Tuning a minibinder against the TorD chaperone

A tryptophan on one of the target's helices is the landmark of this site, its indole ring lying beside a hydrophobic patch with charged residues at the margins. The target is the chaperone protein TorD from Edwardsiella, and the binder is a helical miniprotein of 70 residues. Every structure and every effect on binding described here is computed, and none is measured.

Target sequence: MSAASPLTAQHYACLYAWLAGLFAHETDDAQLARLRSPDTQAWFALLRQLAPLRPALQCLQEALVALEARPDARLELAADFAGLFLLSQKRAALPYASCYQGETPRFRQAPCDEVQSLLQRAGMQLNADFHEPEDHLSIFLELLSHLSFASAEQPGQEDVLVPLRQRTLALLLEWLPEFNARCLRYDTFGFYAALSQLLLALVRLDANHRAA

Starting binder: MSDDDAATDAAYVAMLRGMPDAAIRMLRWKLKMVLEHGSEEDRERFRESLERIAAEVPGNEDLEEILRRV

Computed backbone of the complex, before any changes:
Amino acid sequence: MSAASPLTAQHYACLYAWLAGLFAHETDDAQLARLRSPDTQAWFALLRQLAPLRPALQCLQEALVALEARPDARLELAADFAGLFLLSQKRAALPYASCYQGETPRFRQAPCDEVQSLLQRAGMQLNADFHEPEDHLSIFLELLSHLSFASAEQPGQEDVLVPLRQRTLALLLEWLPEFNARCLRYDTFGFYAALSQLLLALVRLDANHRAA
Amino acid sequence: MSDDDAATDAAYVAMLRGMPDAAIRMLRWKLKMVLEHGSEEDRERFRESLERIAAEVPGNEDLEEILRRV
């Protein structure tokens, strides 16, 4: 049993798609029930074998246990989502790269333009129902999911896909640590803070695997 | 079946069981790529993979729909 095996490209693709969905919209009752399901919990148990992910998964489990004790967990999570990610307020963690640019921009172009370029080069189109700016966290995660899956399924395209995937990781890491810090600071409920912590750990694991 | 195929199948089965919505989105994207750009060999290989996976995840209606369209 290879407990320390790195994640495959398919694993990264699935995890990024899963997290993209969780940051794109409020958790509904079906998603909350699925998070508690034996199959999803078995998946978390497998991920806990990876030391870099373990602290975040522990926090996530603690948050899920706390949610079980609340009669209106879904409504509380919806309010939490709105306060953290939708409302422009001082104690928010707005999930857009443009919100984390200082006086000296870290991106060579405006974040939306950088992401548009990546989407075009990856051959992706946004869902017609997507109403967020292109620099939304969920778009970075959808890009990573797509590029991870495409690299596994199209072995003759690595010269194109690997640099695009690496660029997307690098751009995300320019702002994801501050996003995570804000989630940890302002999410007193703990669920989204744990998800952001898991995401940061996953992205760092992914980026370090490539650097080696 | 190669060791790489078995590992890939096992990953899809685990993803379909634990994170089915995400797994189905990935497979729908692959269906699109295979139908629009794939050779007959690509389609047959995908169909064979889906048949093995569906045997391990019975009753998934989205997966069955994808299989019918290959």

The binder meets TorD with its first two helices and the short loop between them. Each variant is made from, and compared with, the best design so far, which I call the template. Mutations are always in the binder.

1. Met33Ser shortens a helix 2 residue that only grazes the target's Gln154. When binding is modelled, the variant holds the target about as strongly as the template, here the starting design, which stays. Serine grazes Gln154 too, so the long methionine side chain seems to contribute little.

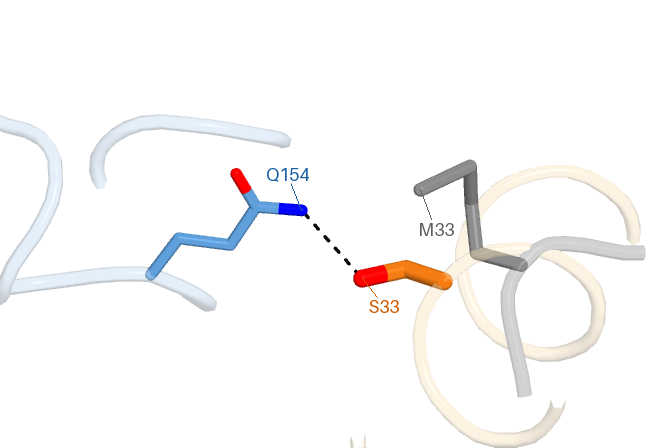
Met33Ser beside the target's Gln154, with the old side chain in gray, the new one in orange and target residues in blue. In every panel, a dashed line is a polar contact in that particular model; the text follows the consensus of the predictions, so the two can differ.

2. Ala22Arg and Ala23Arg come together near the start of helix 2, where Ala22 nestles against the target's Ala17 and Trp18 and Ala23 has no lasting contact. Predicted binding is far lower, and the template is kept. No reliable pose emerges. A long, charged side chain probably cannot fit where Ala22 sits, although this pair alone cannot assign the blame.

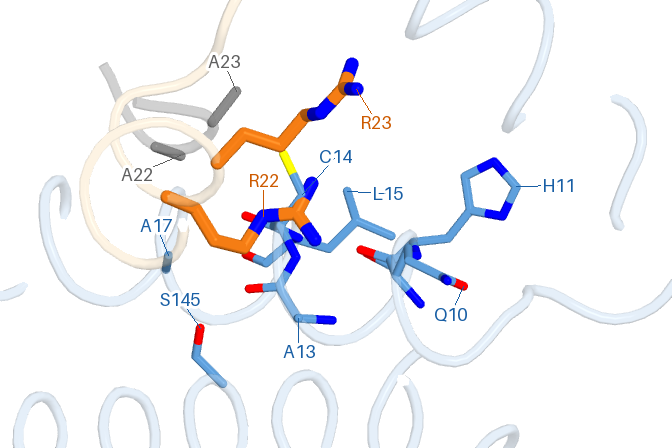
Ala22Arg and Ala23Arg laid onto the template's pose, near target residues including Ala13, Cys14 and Ala17.

3. Thr8Ser and Ala11Val alter helix 1, where Thr8 brushes the target's Gln10 and Ala11 makes no regular contact. The variant's computed affinity increases, and it becomes the template. Val11 now rests on the target's His11, while Ser8 has no consistent partner in this model. The added nonpolar contact is a plausible source of the gain, but neither mutation is tested alone.

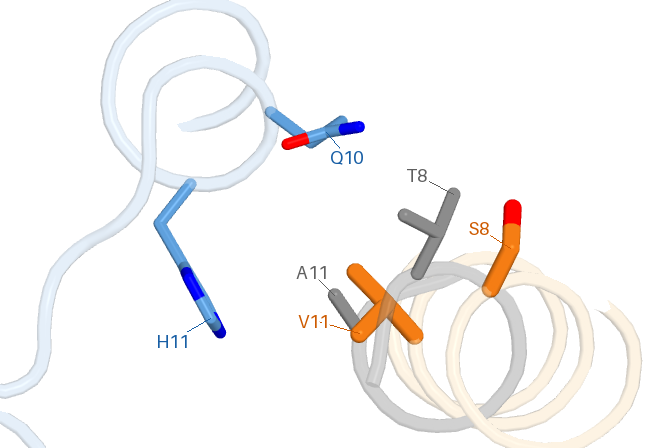
Thr8Ser and Ala11Val with the target's Gln10 and His11.

4. Asp5Glu lengthens an acidic residue near the binder's N-terminus that has no stable contact with TorD. In the modelled complex, the variant binds about as favorably as the template and is not adopted. Glutamate finds no partner either, which fits a change that keeps the charge and lies off the interface.

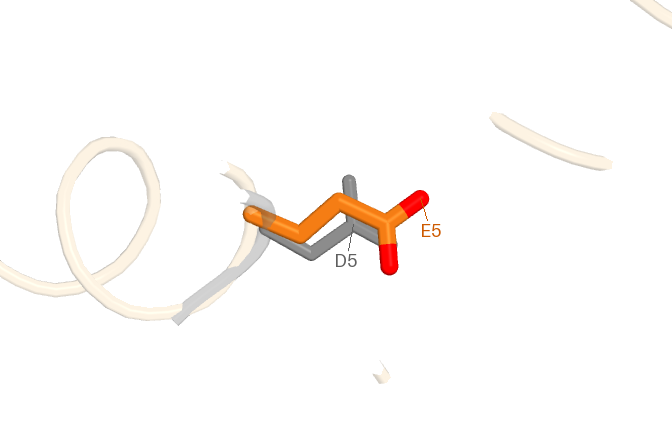
Asp5Glu, with no target residue near enough to draw.

5. Asp4Ala removes the neighboring charge, likewise out of regular contact with the target. Predicted binding is on par with that of the template, which stands. Ala4 stays clear of TorD. Farther away, the binder's Trp29 loses its packing on the target's Phe149, at no evident cost.

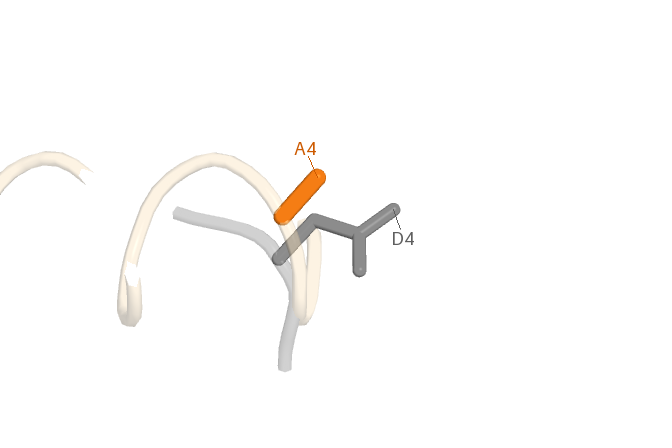
Asp4Ala, with no target residue within drawing range.

6. Met15Tyr and Trp29Gln change one residue in each contact helix. Met15 lies against the target's Gln10, Cys14 and Trp43, while Trp29 covers the target's His146, Phe149 and Ala150 and hydrogen bonds to that histidine. The variant is predicted to bind less strongly than the template and is dropped. Tyr15 packs against the target's His11, Cys14, Leu15 and Trp43 and hydrogen bonds to the His11 backbone. Gln29 keeps the bond to His146 but none of the packing. The binder's Val11 gains the target's Gln10, but the binder's Ala14 loses a backbone hydrogen bond to Trp43 and its Met19 leaves Cys14. Either the missing indole surface or displacement by the rigid tyrosine ring could be responsible.

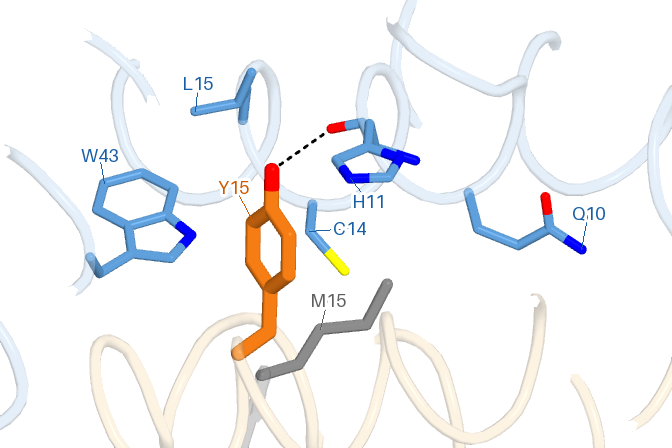
Met15Tyr among the target's Gln10, His11, Cys14, Leu15 and Trp43.

7. Arg17Leu replaces a basic residue late in helix 1 that leans on the target's Asp39. Computed binding is much lower, so the template is unchanged. The variant has no dependable pose. Although the original contact is packing rather than a salt bridge, a positive, flexible side chain probably suits this acidic rim better than a branched hydrocarbon does.

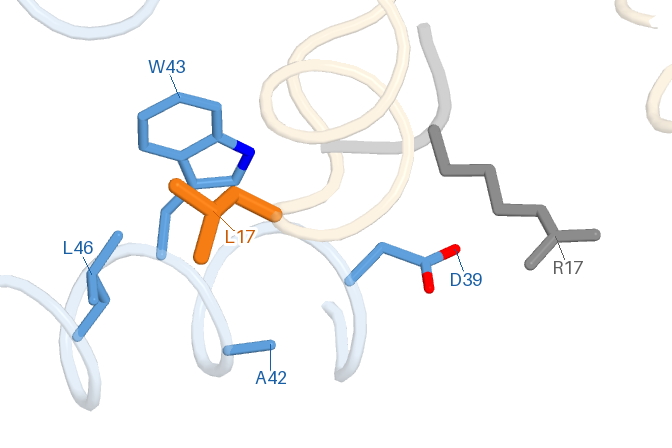
Arg17Leu laid onto the template's pose, near the target's Asp39, Ala42, Trp43 and Leu46.

8. Ala23Gly removes a methyl group from helix 2 at a position with no persistent target contact. Predicted affinity increases, and this variant is the new template. Gly23 makes no contact either, so the interface does not explain the gain. Glycine usually costs helix stability, but here it may let the start of the helix settle a little differently.

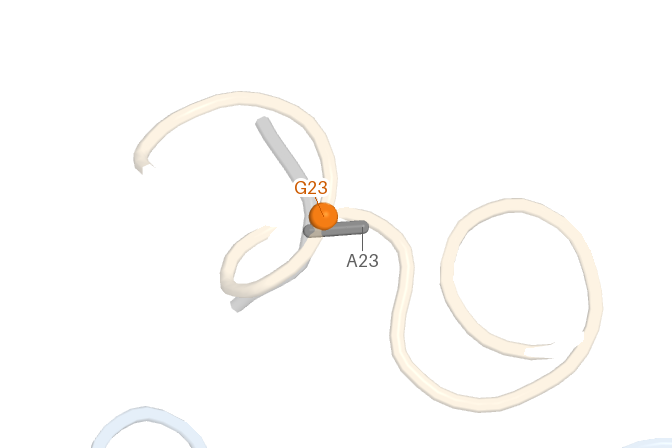
Ala23Gly, with no target residue close enough to show.

9. Met19Val and Pro20Ile rework the turn between the helices. Met19 reaches into a patch formed by the target's Cys14, Leu15, Trp18 and Trp43, and Pro20 rests on the target's Arg34. In simulation the variant binds far less favorably than the template and is discarded. The binder docks in a different pose, with Val19 by the target's Asn127, Phe130 and Glu142, and Ile20 against its Leu119, Met124, Glu142 and Leu143. Valine is probably too short for the original patch, and losing proline may loosen the turn as well.

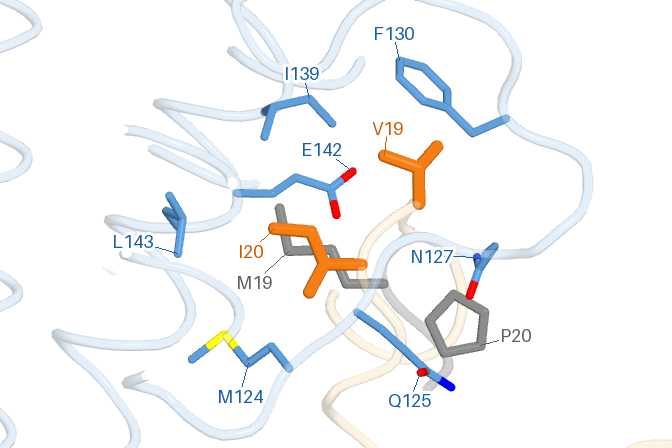
Met19Val and Pro20Ile with the old binder laid onto the new pose, near target residues including Met124, Asn127, Phe130 and Glu142.

10. Ala14Ile enlarges a helix 1 residue that lies on the target's Trp43 and hydrogen bonds to it through the backbone. Modelled binding is far worse than that of the template, which is retained. Ile14 keeps both interactions, so the contacts themselves offer no explanation. A beta-branched side chain is less comfortable in a helix than alanine, and may sit awkwardly so close to the indole.

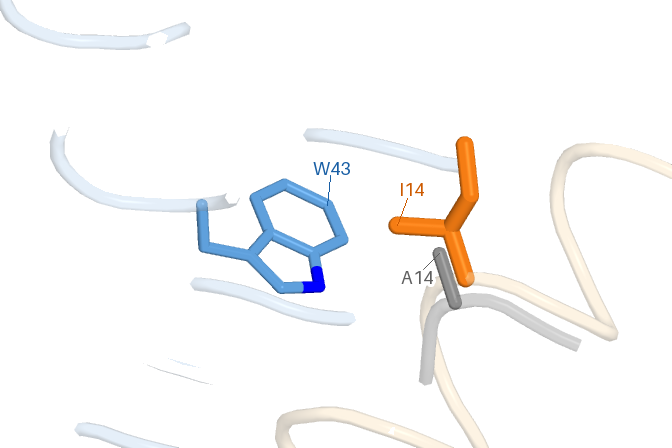
Ala14Ile against the target's Trp43.

11. Gly18Tyr puts an aromatic ring at the end of helix 1, where the glycine backbone hydrogen bonds to the target's Thr40. The variant is predicted to bind much less strongly than the template and goes no further. It cannot be placed with confidence. Glycine likely permits both a close approach to the target and a backbone turn that other residues adopt less readily.

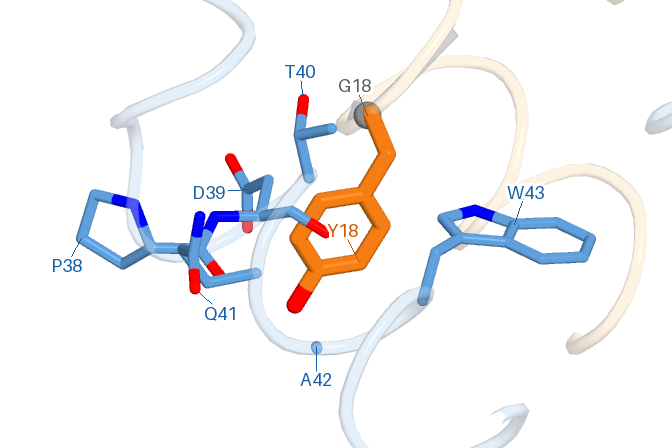
Gly18Tyr laid onto the template's pose, near target residues including Asp39, Thr40 and Trp43.

12. Ala14Thr and Met15Asp make two residues polar. Both originally touch the target's Trp43, and Met15 also reaches its Gln10 and Cys14. Predicted binding is far lower, and the template stays. No convincing complex forms. Burying a carboxylate on a largely nonpolar surface should be costly, and threonine again brings beta branching to position 14, so both may contribute.

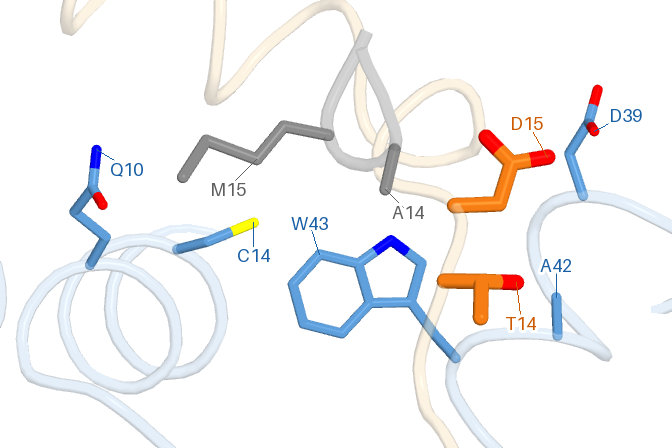
Ala14Thr and Met15Asp laid onto the template's pose, near target residues including Gln10, Cys14 and Trp43.

13. Ala22Lys changes only the alanine that sits against the target's Ala17 and Trp18. Computed affinity decreases sharply, and the variant is set aside. As with arginine here, there is no trustworthy pose. This time the effect belongs to position 22 alone, suggesting a tight nonpolar space that cannot take a long, charged side chain.

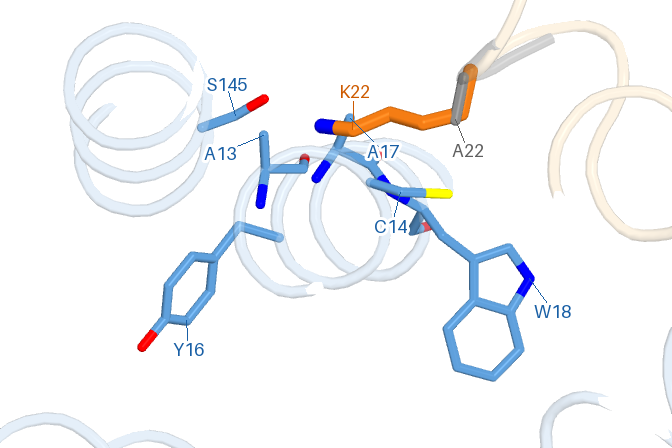
Ala22Lys laid onto the template's pose, near target residues including Cys14, Ala17 and Trp18.

14. Ala14Val and Gly18Ala add modest bulk at the two positions whose backbones hydrogen bond to the target's Trp43 and Thr40, respectively. In the modelled complex the variant binds far less favorably than the template, which remains. Val14 and Ala18 pack on those same partners, but both hydrogen bonds are gone. The binder's Met15 also loses the target's Gln10, and its Met26 loses Cys14. The extra atoms seem to prop the binder away from the surface, though I cannot separate the two mutations.

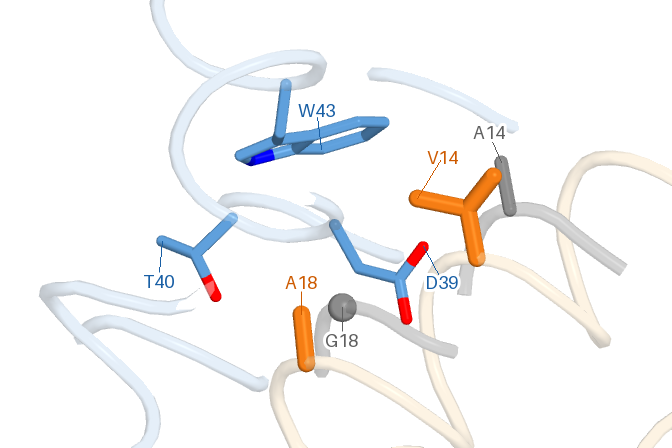
Ala14Val and Gly18Ala beside the target's Asp39, Thr40 and Trp43.

15. Met33Leu and Glu51Arg pair a change at the residue that skims the target's Gln154 with a charge reversal in helix 3, away from any steady contact. Predicted binding is better than that of the template, and both mutations are carried forward. Leu33 packs properly against Gln154, while Arg51 finds no partner on TorD. Leucine may fill this edge better than methionine or serine, but an indirect effect of the charge reversal remains possible.

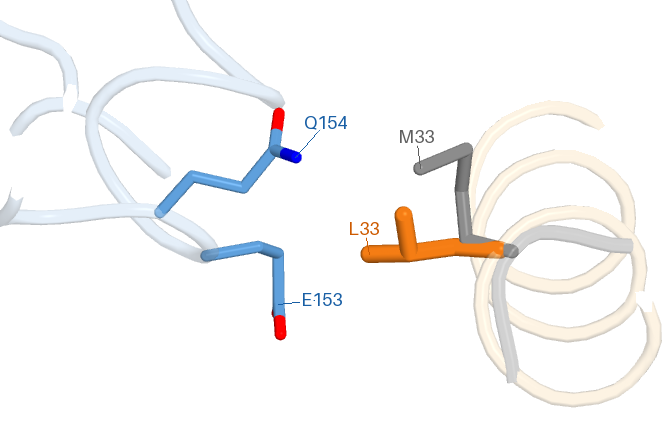
Met33Leu beside the target's Glu153 and Gln154.

16. His37Lys in helix 2 and Glu64Leu in helix 4 replace residues that make no sustained contact with the target. The variant is computed to bind about as strongly as the template, which keeps its place. Lys37 just reaches the target's Gln154 and Leu64 remains off the interface, apparently too little to matter.

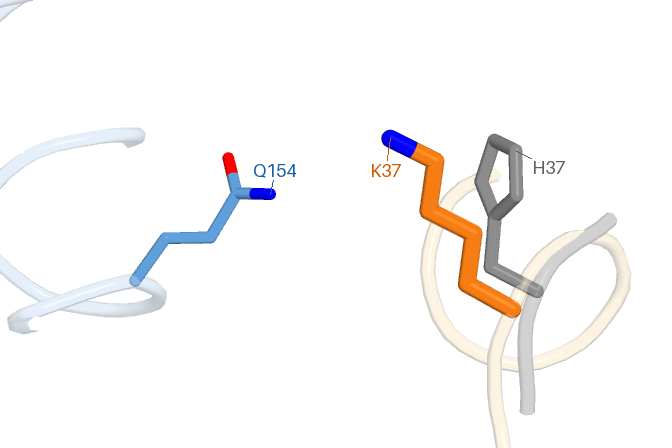
His37Lys near the target's Gln154.

17. Met15Tyr and Met19Leu replace two methionines that share the target's Cys14 and Trp43. Met15 also touches the target's Gln10, and Met19 its Leu15 and Trp18. Predicted binding is much lower, and the template is kept. Tyr15 makes the same contacts as in variant 6, and the binder's Ala14 again loses its hydrogen bond to Trp43. Leu19 holds only the two target tryptophans. The binder's Asp21 gains a salt bridge to the target's Arg34 and its Leu33 reaches Glu153, but these do not compensate. Flexible, unbranched methionines probably follow this surface better than a ring and a fork do.

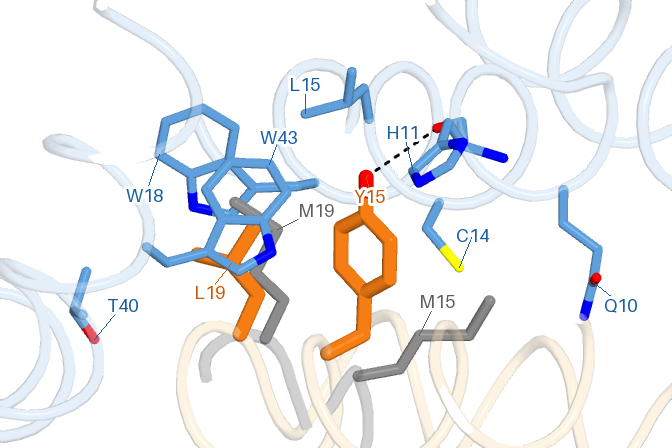
Met15Tyr and Met19Leu among target residues including His11, Cys14, Leu15, Trp18 and Trp43.

18. Lys30Arg and Leu33Arg add two guanidinium groups to helix 2. Lys30 lies along the target's Phe149 and Glu153 and forms a salt bridge with the latter, while Leu33 rests on its Gln154. Modelled affinity decreases steeply, and the template stands. Arg30 keeps the salt bridge and Phe149 but stops packing on Glu153, and Arg33 still meets Gln154. Elsewhere the binder's Tyr12 gains the target's Phe149 and its Arg25 bonds to the target's Ala17 backbone, while the binder's Met15, Ala22 and Trp29 lose Gln10, Cys14 and Ser145, respectively. Two bulky cations a turn apart may shift the binder, though the contacts only partly account for so large a drop.

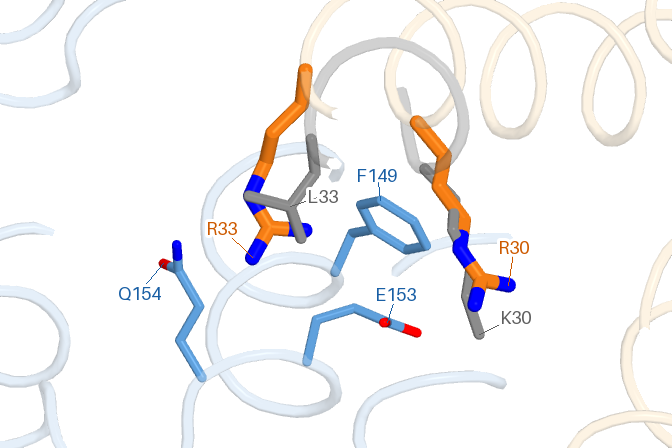
Lys30Arg and Leu33Arg with the target's Phe149, Glu153 and Gln154.

The best design overall is variant 15, carrying Thr8Ser, Ala11Val, Ala23Gly, Met33Leu and Glu51Arg. It is predicted to bind far better than the starting design, with a confidently modelled interface in which Ser8 hydrogen bonds to the target's Gln10 and Val11 packs against that same residue.

Final binder: MSDDDAASDAVYVAMLRGMPDAGIRMLRWKLKLVLEHGSEEDRERFRESLRRIAAEVPGNEDLEEILRRV

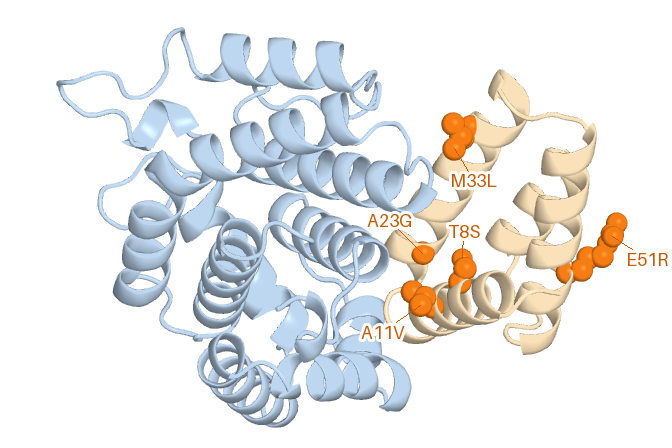
The whole final complex, with the target in pale blue, the binder in pale orange and side chains that differ from the start as orange spheres.

The predictions favor a binder that lays flexible nonpolar side chains, Met15, Met19 and Met26, over the target's patch around Cys14, Trp18 and Trp43, with Pro20 at the turn. They favor very small residues where the chains come closest: the binder's Ala14 at Trp43, Gly18 at Thr40 and Ala22 at the target's Ala17 and Trp18. On one flank, the binder's Arg17 faces the target's Asp39. On the other, its Trp29 covers His146 and Phe149, its Arg25 pairs with Glu142, and its Lys30 and Tyr12 engage Glu153, though none of these four is varied alone.

The predicted gains come at the margins, with valine at binder position 11 and leucine at 33, each alongside a second mutation, and with glycine at 23. The models argue against extra bulk at 14, 18 or 22, and against leucine at 17. They also disfavor the combinations that put charge, rings or branching in place of Met15 and Met19, or arginine at both 30 and 33.